The target is a rhodanese from an unclassified Erwinia, possibly a single domain of a larger protein. The site is a patch of short helices and loops that mixes hydrophobic side chains with polar and acidic ones. The binder is a 113-residue nanobody, numbered sequentially along its chain rather than by an antibody convention.

Target sequence: MAFPPAEPQQSAQRLAEKLAHYADAWDLATDLAQGVDAIVVIDTRSEQHYQHGHIPGAVSFPHRLMTAESLAALDRSKVYITYCDGIGCNGSTKGAWKLASAGLRVKELIGGLDFWQRDQHPLAAGTEPGSWPQQSSQPECGC

Starting nanobody: EVQLVESGGGVVQPGGSLRLSCVASRITKKALLMAWYRQTPGNQRDWLATIDDEGDAEYADSVKGRFTVSRDNAKNTVYLQMNSLRPEDTALYYCRDYLRNYWGQGTLVTVSS

The two are predicted to dock like this:
């Protein structure tokens, strides 16, 4: 083993932080399918990418266009889930950092839209958020 | 309720320029995230540009370098400067208050010789 693991208590603390800061696609898809109103999904990519495909119900809010005033206008009772294309894109982290700095509760979607698509979760397209498709089968989770 | 009114559309020759305006009224707070779209018959609206309340903007690849979005916060007005116009730019142009999801009624731009 190239690198020994951390001590168990250190690992538990760090992994609890990971769970607090990240959502996986299975949990998010389950919440969206159930119509959970407490969650707002934020697509932090450009609107051009959003129009070609986005998570159903997601709001297009490019991280480059987040300002103190526009973030202050958001509903503070919600939990915001940011995403970008995937691991090679830090727009989700930049957006989440801005949201958290403005006092909003936020998590990031692990794997972004790449893993969302790989796992065959639904997509919407165009200028509007769209809605979760009715009567779709539940996605399978490999976790 | 926000009301958005686009103006400045018209007929222009290829290579010409137009400046569109979008005036926001009936608001208690300034429009924070404003966007421009265009639409041809039978197609969905295509995003062109978005500007935030600090004046930073993003552009669709199809118009980058030719179109410039700007704003005058004192007038609650957003502008779209369109240069080097081409026949394919012919469309109905809309502005949108993105966070409140209000659309204007559009202004027609026709690029023809």
């Amino acid at each position: 083993m190239a690198f020994p693991p951390a001590e168990p208590q250190q690992s538990a603390q760090r992994l609890a932080e990971k769970l607090a800061h990240y959502a996986d696609a299975w949990d998010l898809a389950t919440d969206l399918a159930q119509g959970v109103d407490a969650i707002v999904v934020i697509d932090t990519r450009s609107e051009q990418h959003y129009q070609h495909g986005h998570i159903p119900g997601a709001v297009s809010f490019p991280h480059r266009l987040m300002t103190a005033e526009s973030l202050a206008a958001l509903d503070r009772s919600k939990v915001y889930i940011t995403y970008c294309d995937g691991i090679g894109c830090n727009g989700s982290t930049k957006g989440a950092w801005k949201l958290a700095s403005a006092g909003l509760r936020v998590k990031e979607l692990i794997g972004g839209l790449d893993f969302w698509q790989r796992d065959q979760h639904p997509l919407a397209a165009g200028t509007e958020p769209g809605s979760w498709p009715q009567q779709s089968s539940q996605p399978e989770c490999g976790c | 309720e926000v009301q958005l009114v686009e103006s400045g559309g018209g007929v222009v020759q290829p290579g010409g320029s137009l400046r569109l305006s979008c005036v926001a009224s009936r608001i208690t707070k300034k429009a924070l995230l404003m966007a421009w779209y265009r639409q041809t018959p039978g197609n969905q609206r295509d995003w062109l540009a978005t500007i935030d309340d600090e004046g930073d903007a993003e552009y669709a690849d199809s118009v980058k370098g030719r179109f410039t979005v700007s704003r005058d916060n004192a007038k609650n007005t957003v502008y779209l400067q369109m240069n080097s116009l081409r026949p394919e730019d012919t469309a109905l142009y809309y502005c949108r208050d993105y966070l409140r999801n209000y659309w204007g009624q559009g202004t027609l731009v026709t690029v023809s010789s």

All structures and binding outcomes here come from computation, not measurement. Every replacement is in the nanobody, and each design is built from and compared with the current lead, initially the starting sequence.

What does R96L do? Arg96 in CDR3 forms salt bridges with target Glu47 and Glu128 and a hydrogen bond to the Thr127 backbone.

Prediction: The replacement is computed to be strongly unfavorable, and no reliable complex emerges. Leucine offers neither charge nor side-chain hydrogen bonds, which this acidic patch probably needs.

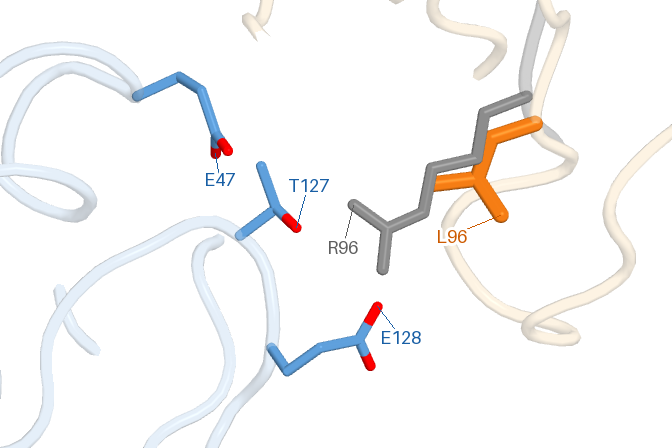
R96L, with the old side chain in gray, the new one in orange, and target Glu47, Thr127 and Glu128 in blue. Throughout, dashed lines are the polar contacts of just the one model drawn; the discussion ignores those that don't recur across predictions.

How does L32G+E58R fare? Leu32 in CDR1 rests against target Glu69 and Ser70, and Glu58 in CDR2 against target Arg64 and Leu65.

Prediction: A large loss is predicted, with the binding mode left uncertain. Glycine gives up packing, and the new arginine may repel target Arg64; either could be responsible.

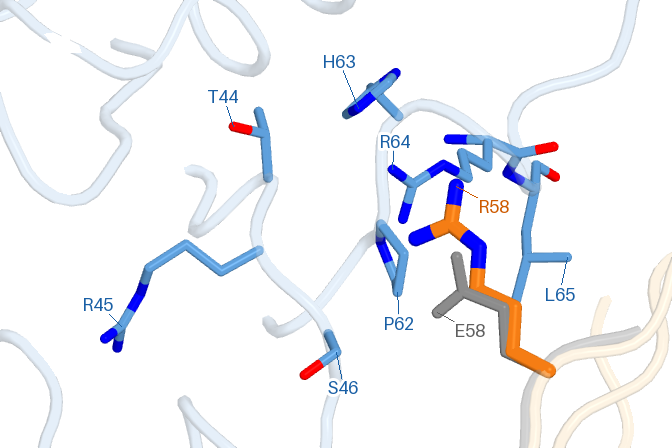
E58R overlaid on the earlier pose, near target Arg64 and Leu65.

What about D52R? Asp52 in CDR2 lies against target Leu65 and Thr67.

Prediction: This is expected to be a much weaker binder, with no dependable placement. Arginine may be too long for the space, and it brings positive charge toward target Arg64.

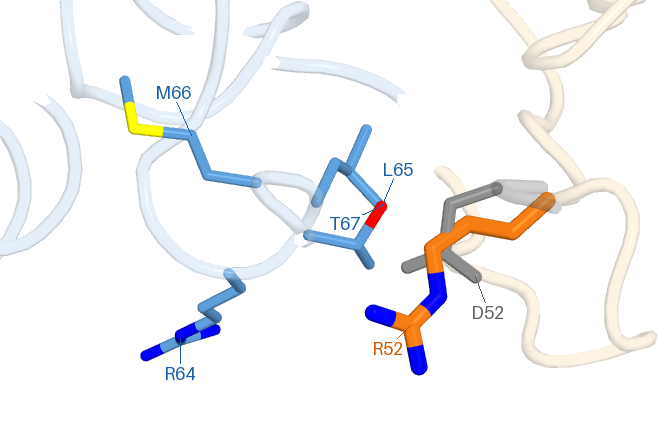
D52R beside target Arg64, Leu65 and Thr67.

How does D52R+D56L compare? Alongside Asp52, this replaces CDR2's Asp56, which only grazes target Leu65.

Prediction: Again the predicted loss is large and the complex unresolved. D52R alone does the same, so the added leucine offers no evident rescue.

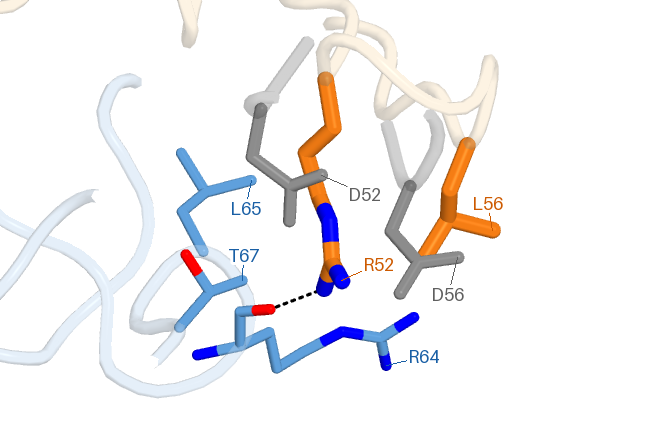
D52R+D56L near target Arg64, Leu65 and Thr67.

What follows from D53Y+D56F? Asp53 in CDR2 sits against target Thr67 and hydrogen-bonds to it, while Asp56 is peripheral.

Prediction: The pair is expected to reduce affinity sharply, and no convincing arrangement appears. Losing the hydrogen bond or crowding the loop with two rings could explain it.

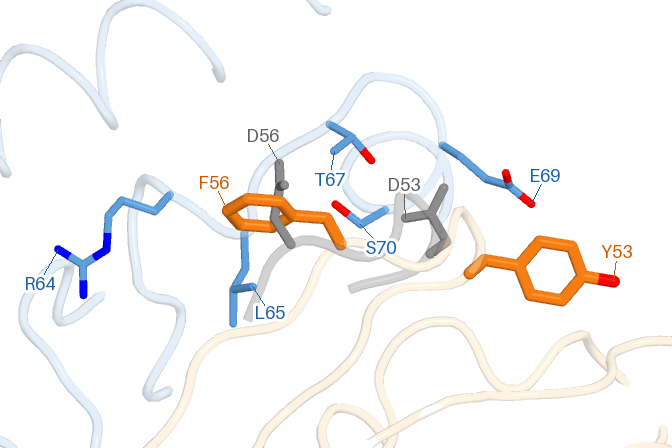
D53Y+D56F near target Leu65, Thr67 and Glu69.

What is the effect of L99F+N101K? In CDR3, Leu99 touches target Phe61, and Asn101 hydrogen-bonds to target Glu128.

Prediction: The pair is computed to be favorable and becomes the current lead. Phe99 keeps the contact with target Phe61, Lys101 finds no stable partner, and nanobody Arg96 loses its salt bridge to target Glu47. A ring may fill the hydrophobic patch better than leucine, though neither replacement is tested alone.

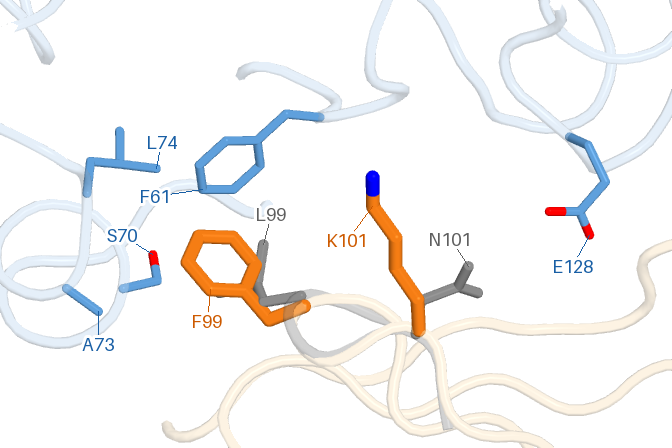
L99F+N101K with target Phe61, Ser70, Leu74 and Glu128.

Where does T50W+F99Y take the design? Thr50 in CDR2 contacts target Leu65, and Phe99 meets target Phe61.

Prediction: A far weaker binder is expected, without a trustworthy pose. Tryptophan may overfill threonine's space, or tyrosine's hydroxyl may suit the hydrophobic patch poorly.

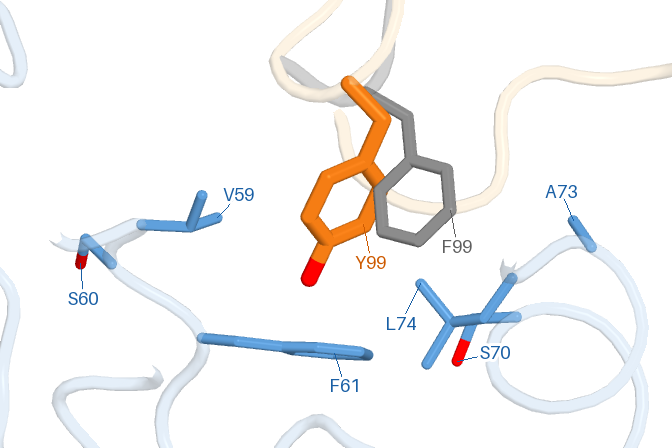
F99Y overlaid on the earlier pose, near target Phe61, Ser70 and Leu74.

And E54F+F99W? Glu54 in CDR2 leans on target Thr67, while Phe99 lies against target Phe61.

Prediction: This combination is computed to be highly unfavorable, leaving the nanobody's position unclear. Both side chains grow, so crowding is plausible at either spot.

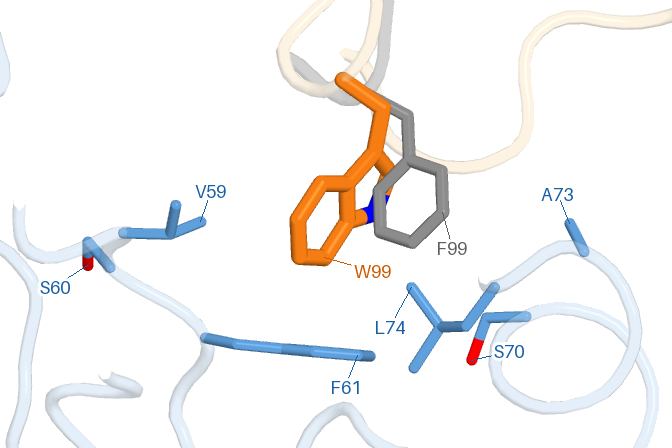
F99W among target Phe61, Ser70, Ala73 and Leu74.

What does Y98L change? In the current lead, CDR3's Tyr98 hydrogen-bonds to target Glu47 and touches target Ser60.

Prediction: The replacement is expected to enhance affinity and is carried forward. Leu98 makes no persistent target contact, so the contacts do not explain the gain.

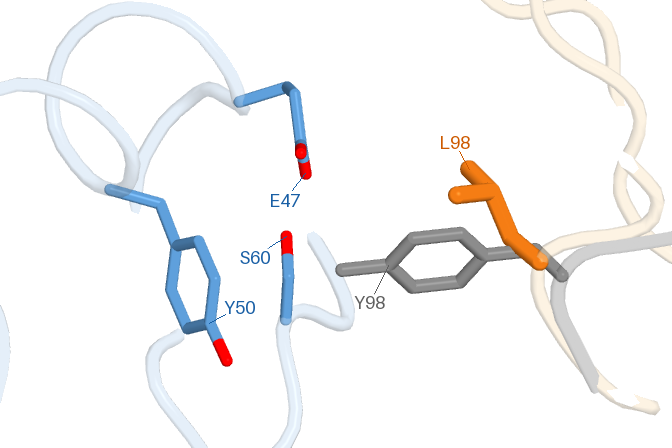
Y98L near target Glu47, Tyr50 and Ser60.

How does D52N+K101M perform? Asp52 still lies against target Leu65 and Thr67, while Lys101 just brushes target Pro129.

Prediction: A gain is predicted, making this the current lead. Asn52 keeps both contacts and adds a hydrogen bond to the target's Leu65 backbone, while Met101 settles against target Pro129. Asparagine is about the size of aspartate but can donate hydrogen bonds, and methionine suits proline's nonpolar ring. Either or both may contribute.

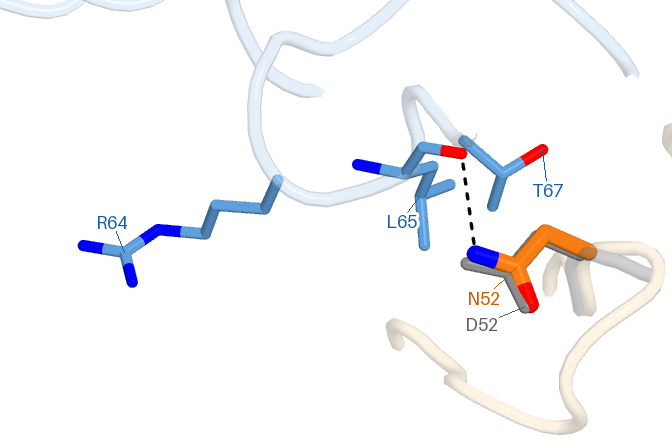
D52N beside target Arg64, Leu65 and Thr67.

What happens with E54Q+F99N? Glu54 touches target Thr67, and in the current lead Phe99 nestles among target Phe61, Ser70 and Leu74.

Prediction: Affinity is expected to fall steeply. The nanobody shifts: Gln54 has no lasting contact, Asn99 only skims target Val59, and Asn52 leaves target Leu65. A small polar residue at 99 probably cannot hold the hydrophobic patch, although the two replacements are not separated.

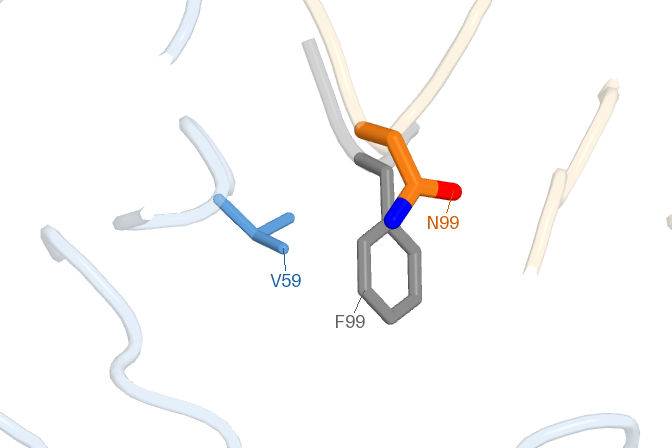
F99N near target Val59, with the old binder overlaid on the new pose.

What comes of K30N+F99R? Lys30 in CDR1 forms a salt bridge with target Glu69, and Phe99 occupies the patch around target Phe61.

Prediction: The result is a large predicted loss, with no credible complex. Removing the salt bridge and placing a charge among hydrophobic residues are both plausible causes.

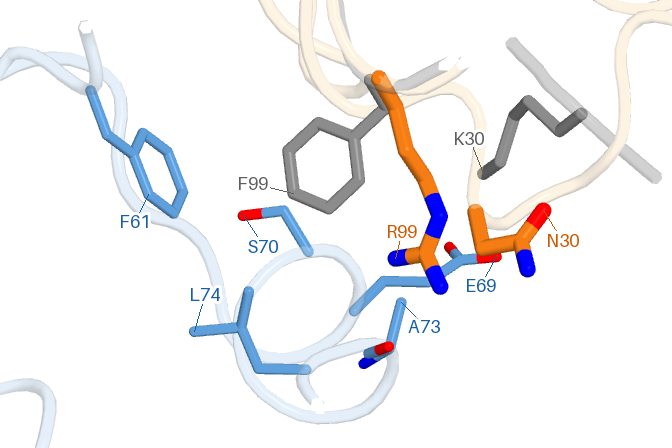
K30N+F99R overlaid on the earlier pose, near target Phe61, Glu69 and Leu74.

What does F99E do on its own? The replaced ring contacts target Phe61, Ser70 and Leu74.

Prediction: It is expected to be a weaker binder. Glu99 makes only glancing contact with target Ala73, and nanobody Leu32 loses target Ser70. This single replacement supports the inference that position 99 needs a nonpolar side chain.

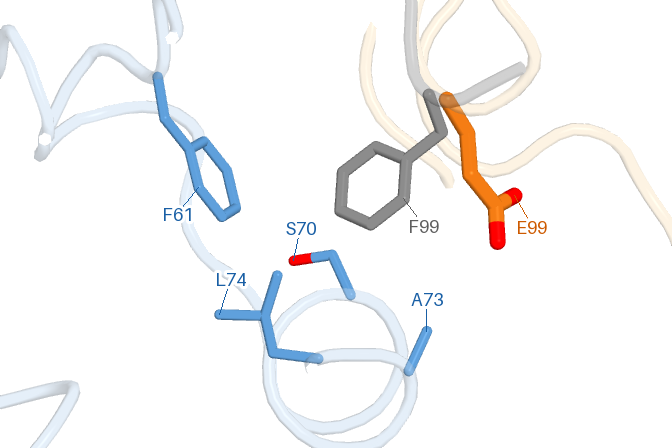
F99E with target Phe61, Ser70, Ala73 and Leu74.

How about E54L? Glu54's contact is with target Thr67.

Prediction: Computed affinity is essentially unchanged, so the current lead stays. Leu54 touches the same threonine, suggesting that charge matters little at this position.

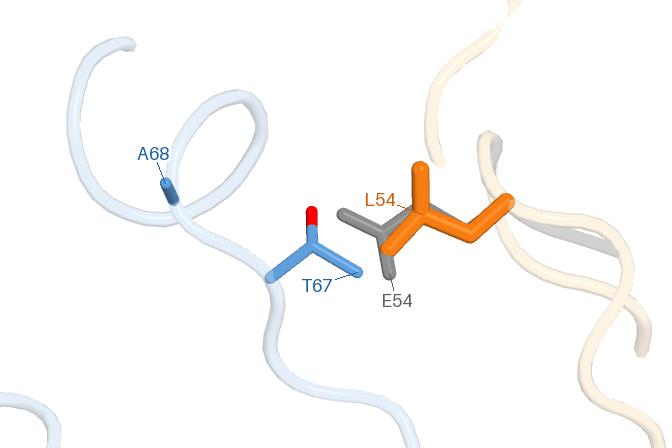
E54L beside target Thr67 and Ala68.

What is the result of L33M+E58R? Leu33 in CDR1 spans target Phe61 and Leu65, and Glu58 also touches Leu65.

Prediction: The pair is computed to be very unfavorable, and the docking is indeterminate. Both designs containing Arg58 fare badly, consistent with repulsion from target Arg64, but each includes another replacement.

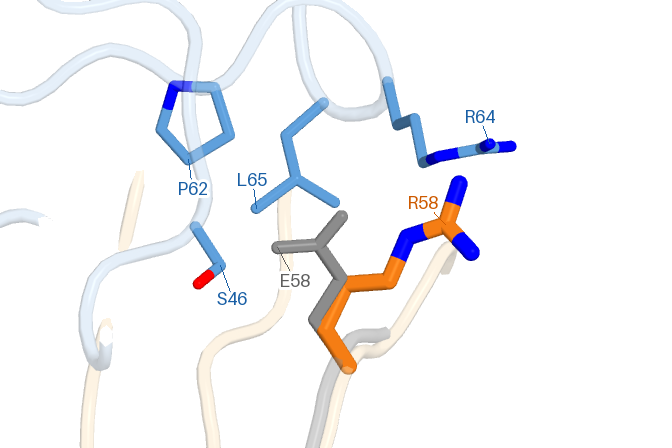
E58R overlaid on the earlier pose, near target Pro62, Arg64 and Leu65.

How does L32I+D53G behave? Leu32 contacts target Glu69 and Ser70. Asp53 hydrogen-bonds to target Thr67 but sits near the like charge of Glu69.

Prediction: Affinity is expected to drop substantially. Ile32 now touches target Ser70 and Ala73, while Gly53 holds no contact. Nanobody Glu54 takes over both the Thr67 hydrogen bond and the proximity to Glu69. Nanobody Asn52 loses its packing against target Leu65 and Thr67, and nanobody Asp61 loses a backbone hydrogen bond with target Gln48. The disturbance appears to spread beyond the replaced residues.

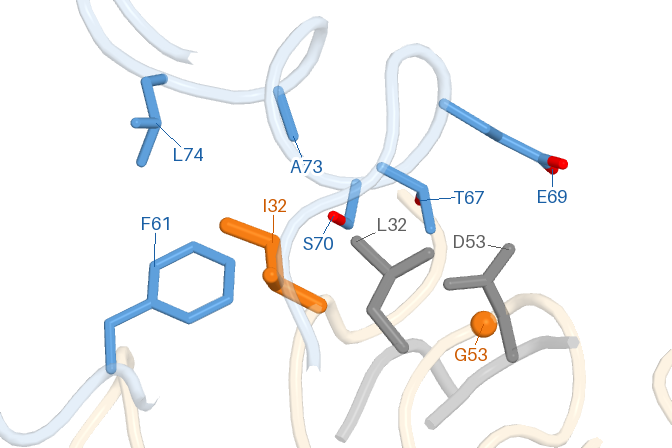
L32I+D53G near target Thr67, Glu69, Ser70 and Ala73.

What does D53T+F99Y bring? Asp53 bonds to target Thr67, and Phe99 reaches target Phe61, Ser70 and Leu74.

Prediction: A much weaker binder is expected. Thr53 touches target Glu69 instead of Thr67, and Tyr99 retains only target Leu74. Nanobody Asn52 again comes away from target Leu65 and Thr67. Asp53 may help position CDR2, but the tyrosine could also be responsible.

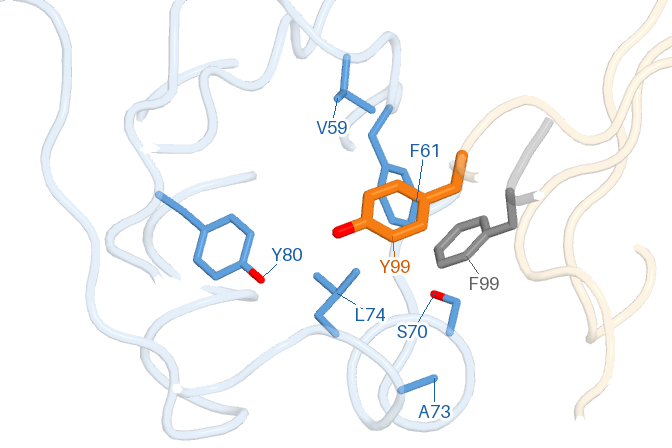
F99Y near target Phe61, Ser70 and Leu74.

The best design overall carries D52N+Y98L+L99F+N101M. It is expected to be a much stronger binder than the starting nanobody, and its interface is modelled with confidence.

Final nanobody: EVQLVESGGGVVQPGGSLRLSCVASRITKKALLMAWYRQTPGNQRDWLATINDEGDAEYADSVKGRFTVSRDNAKNTVYLQMNSLRPEDTALYYCRDLFRMYWGQGTLVTVSS

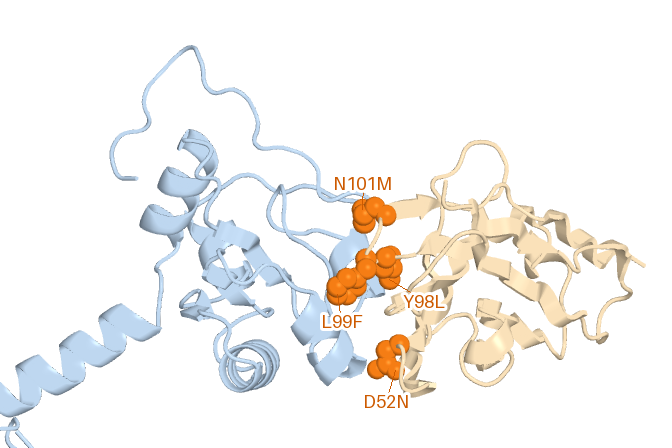
The final complex, with the target in pale blue, the nanobody in pale orange, and side chains that differ from the start as orange spheres.

The predictions favor a nanobody that covers the target's Phe61, Leu65 and Leu74 with nonpolar side chains, here phenylalanine at 99 and leucine at 33. Around that core, they favor Arg96 against target Glu128 and the Thr127 backbone, and a compact residue at 52, with asparagine bonding to the target's Leu65 backbone. Leucine is preferred to tyrosine at 98, and methionine at 101 fits against target Pro129.

Nanobody Lys30, Leu32, Thr50, Asp53 and Glu58 look worth keeping, though they are only ever replaced in pairs. The unchanged framework also contributes: Tyr37, Arg45, Trp47 and Asp61 hydrogen-bond with the target's Glu47, Gln48 and Gln51. Position 54 accepts glutamate or leucine.

The clearest things to avoid are leucine at 96, arginine at 52 and glutamate at 99. Paired replacements also caution against arginine at 58 and against other polar, charged or larger residues at 99.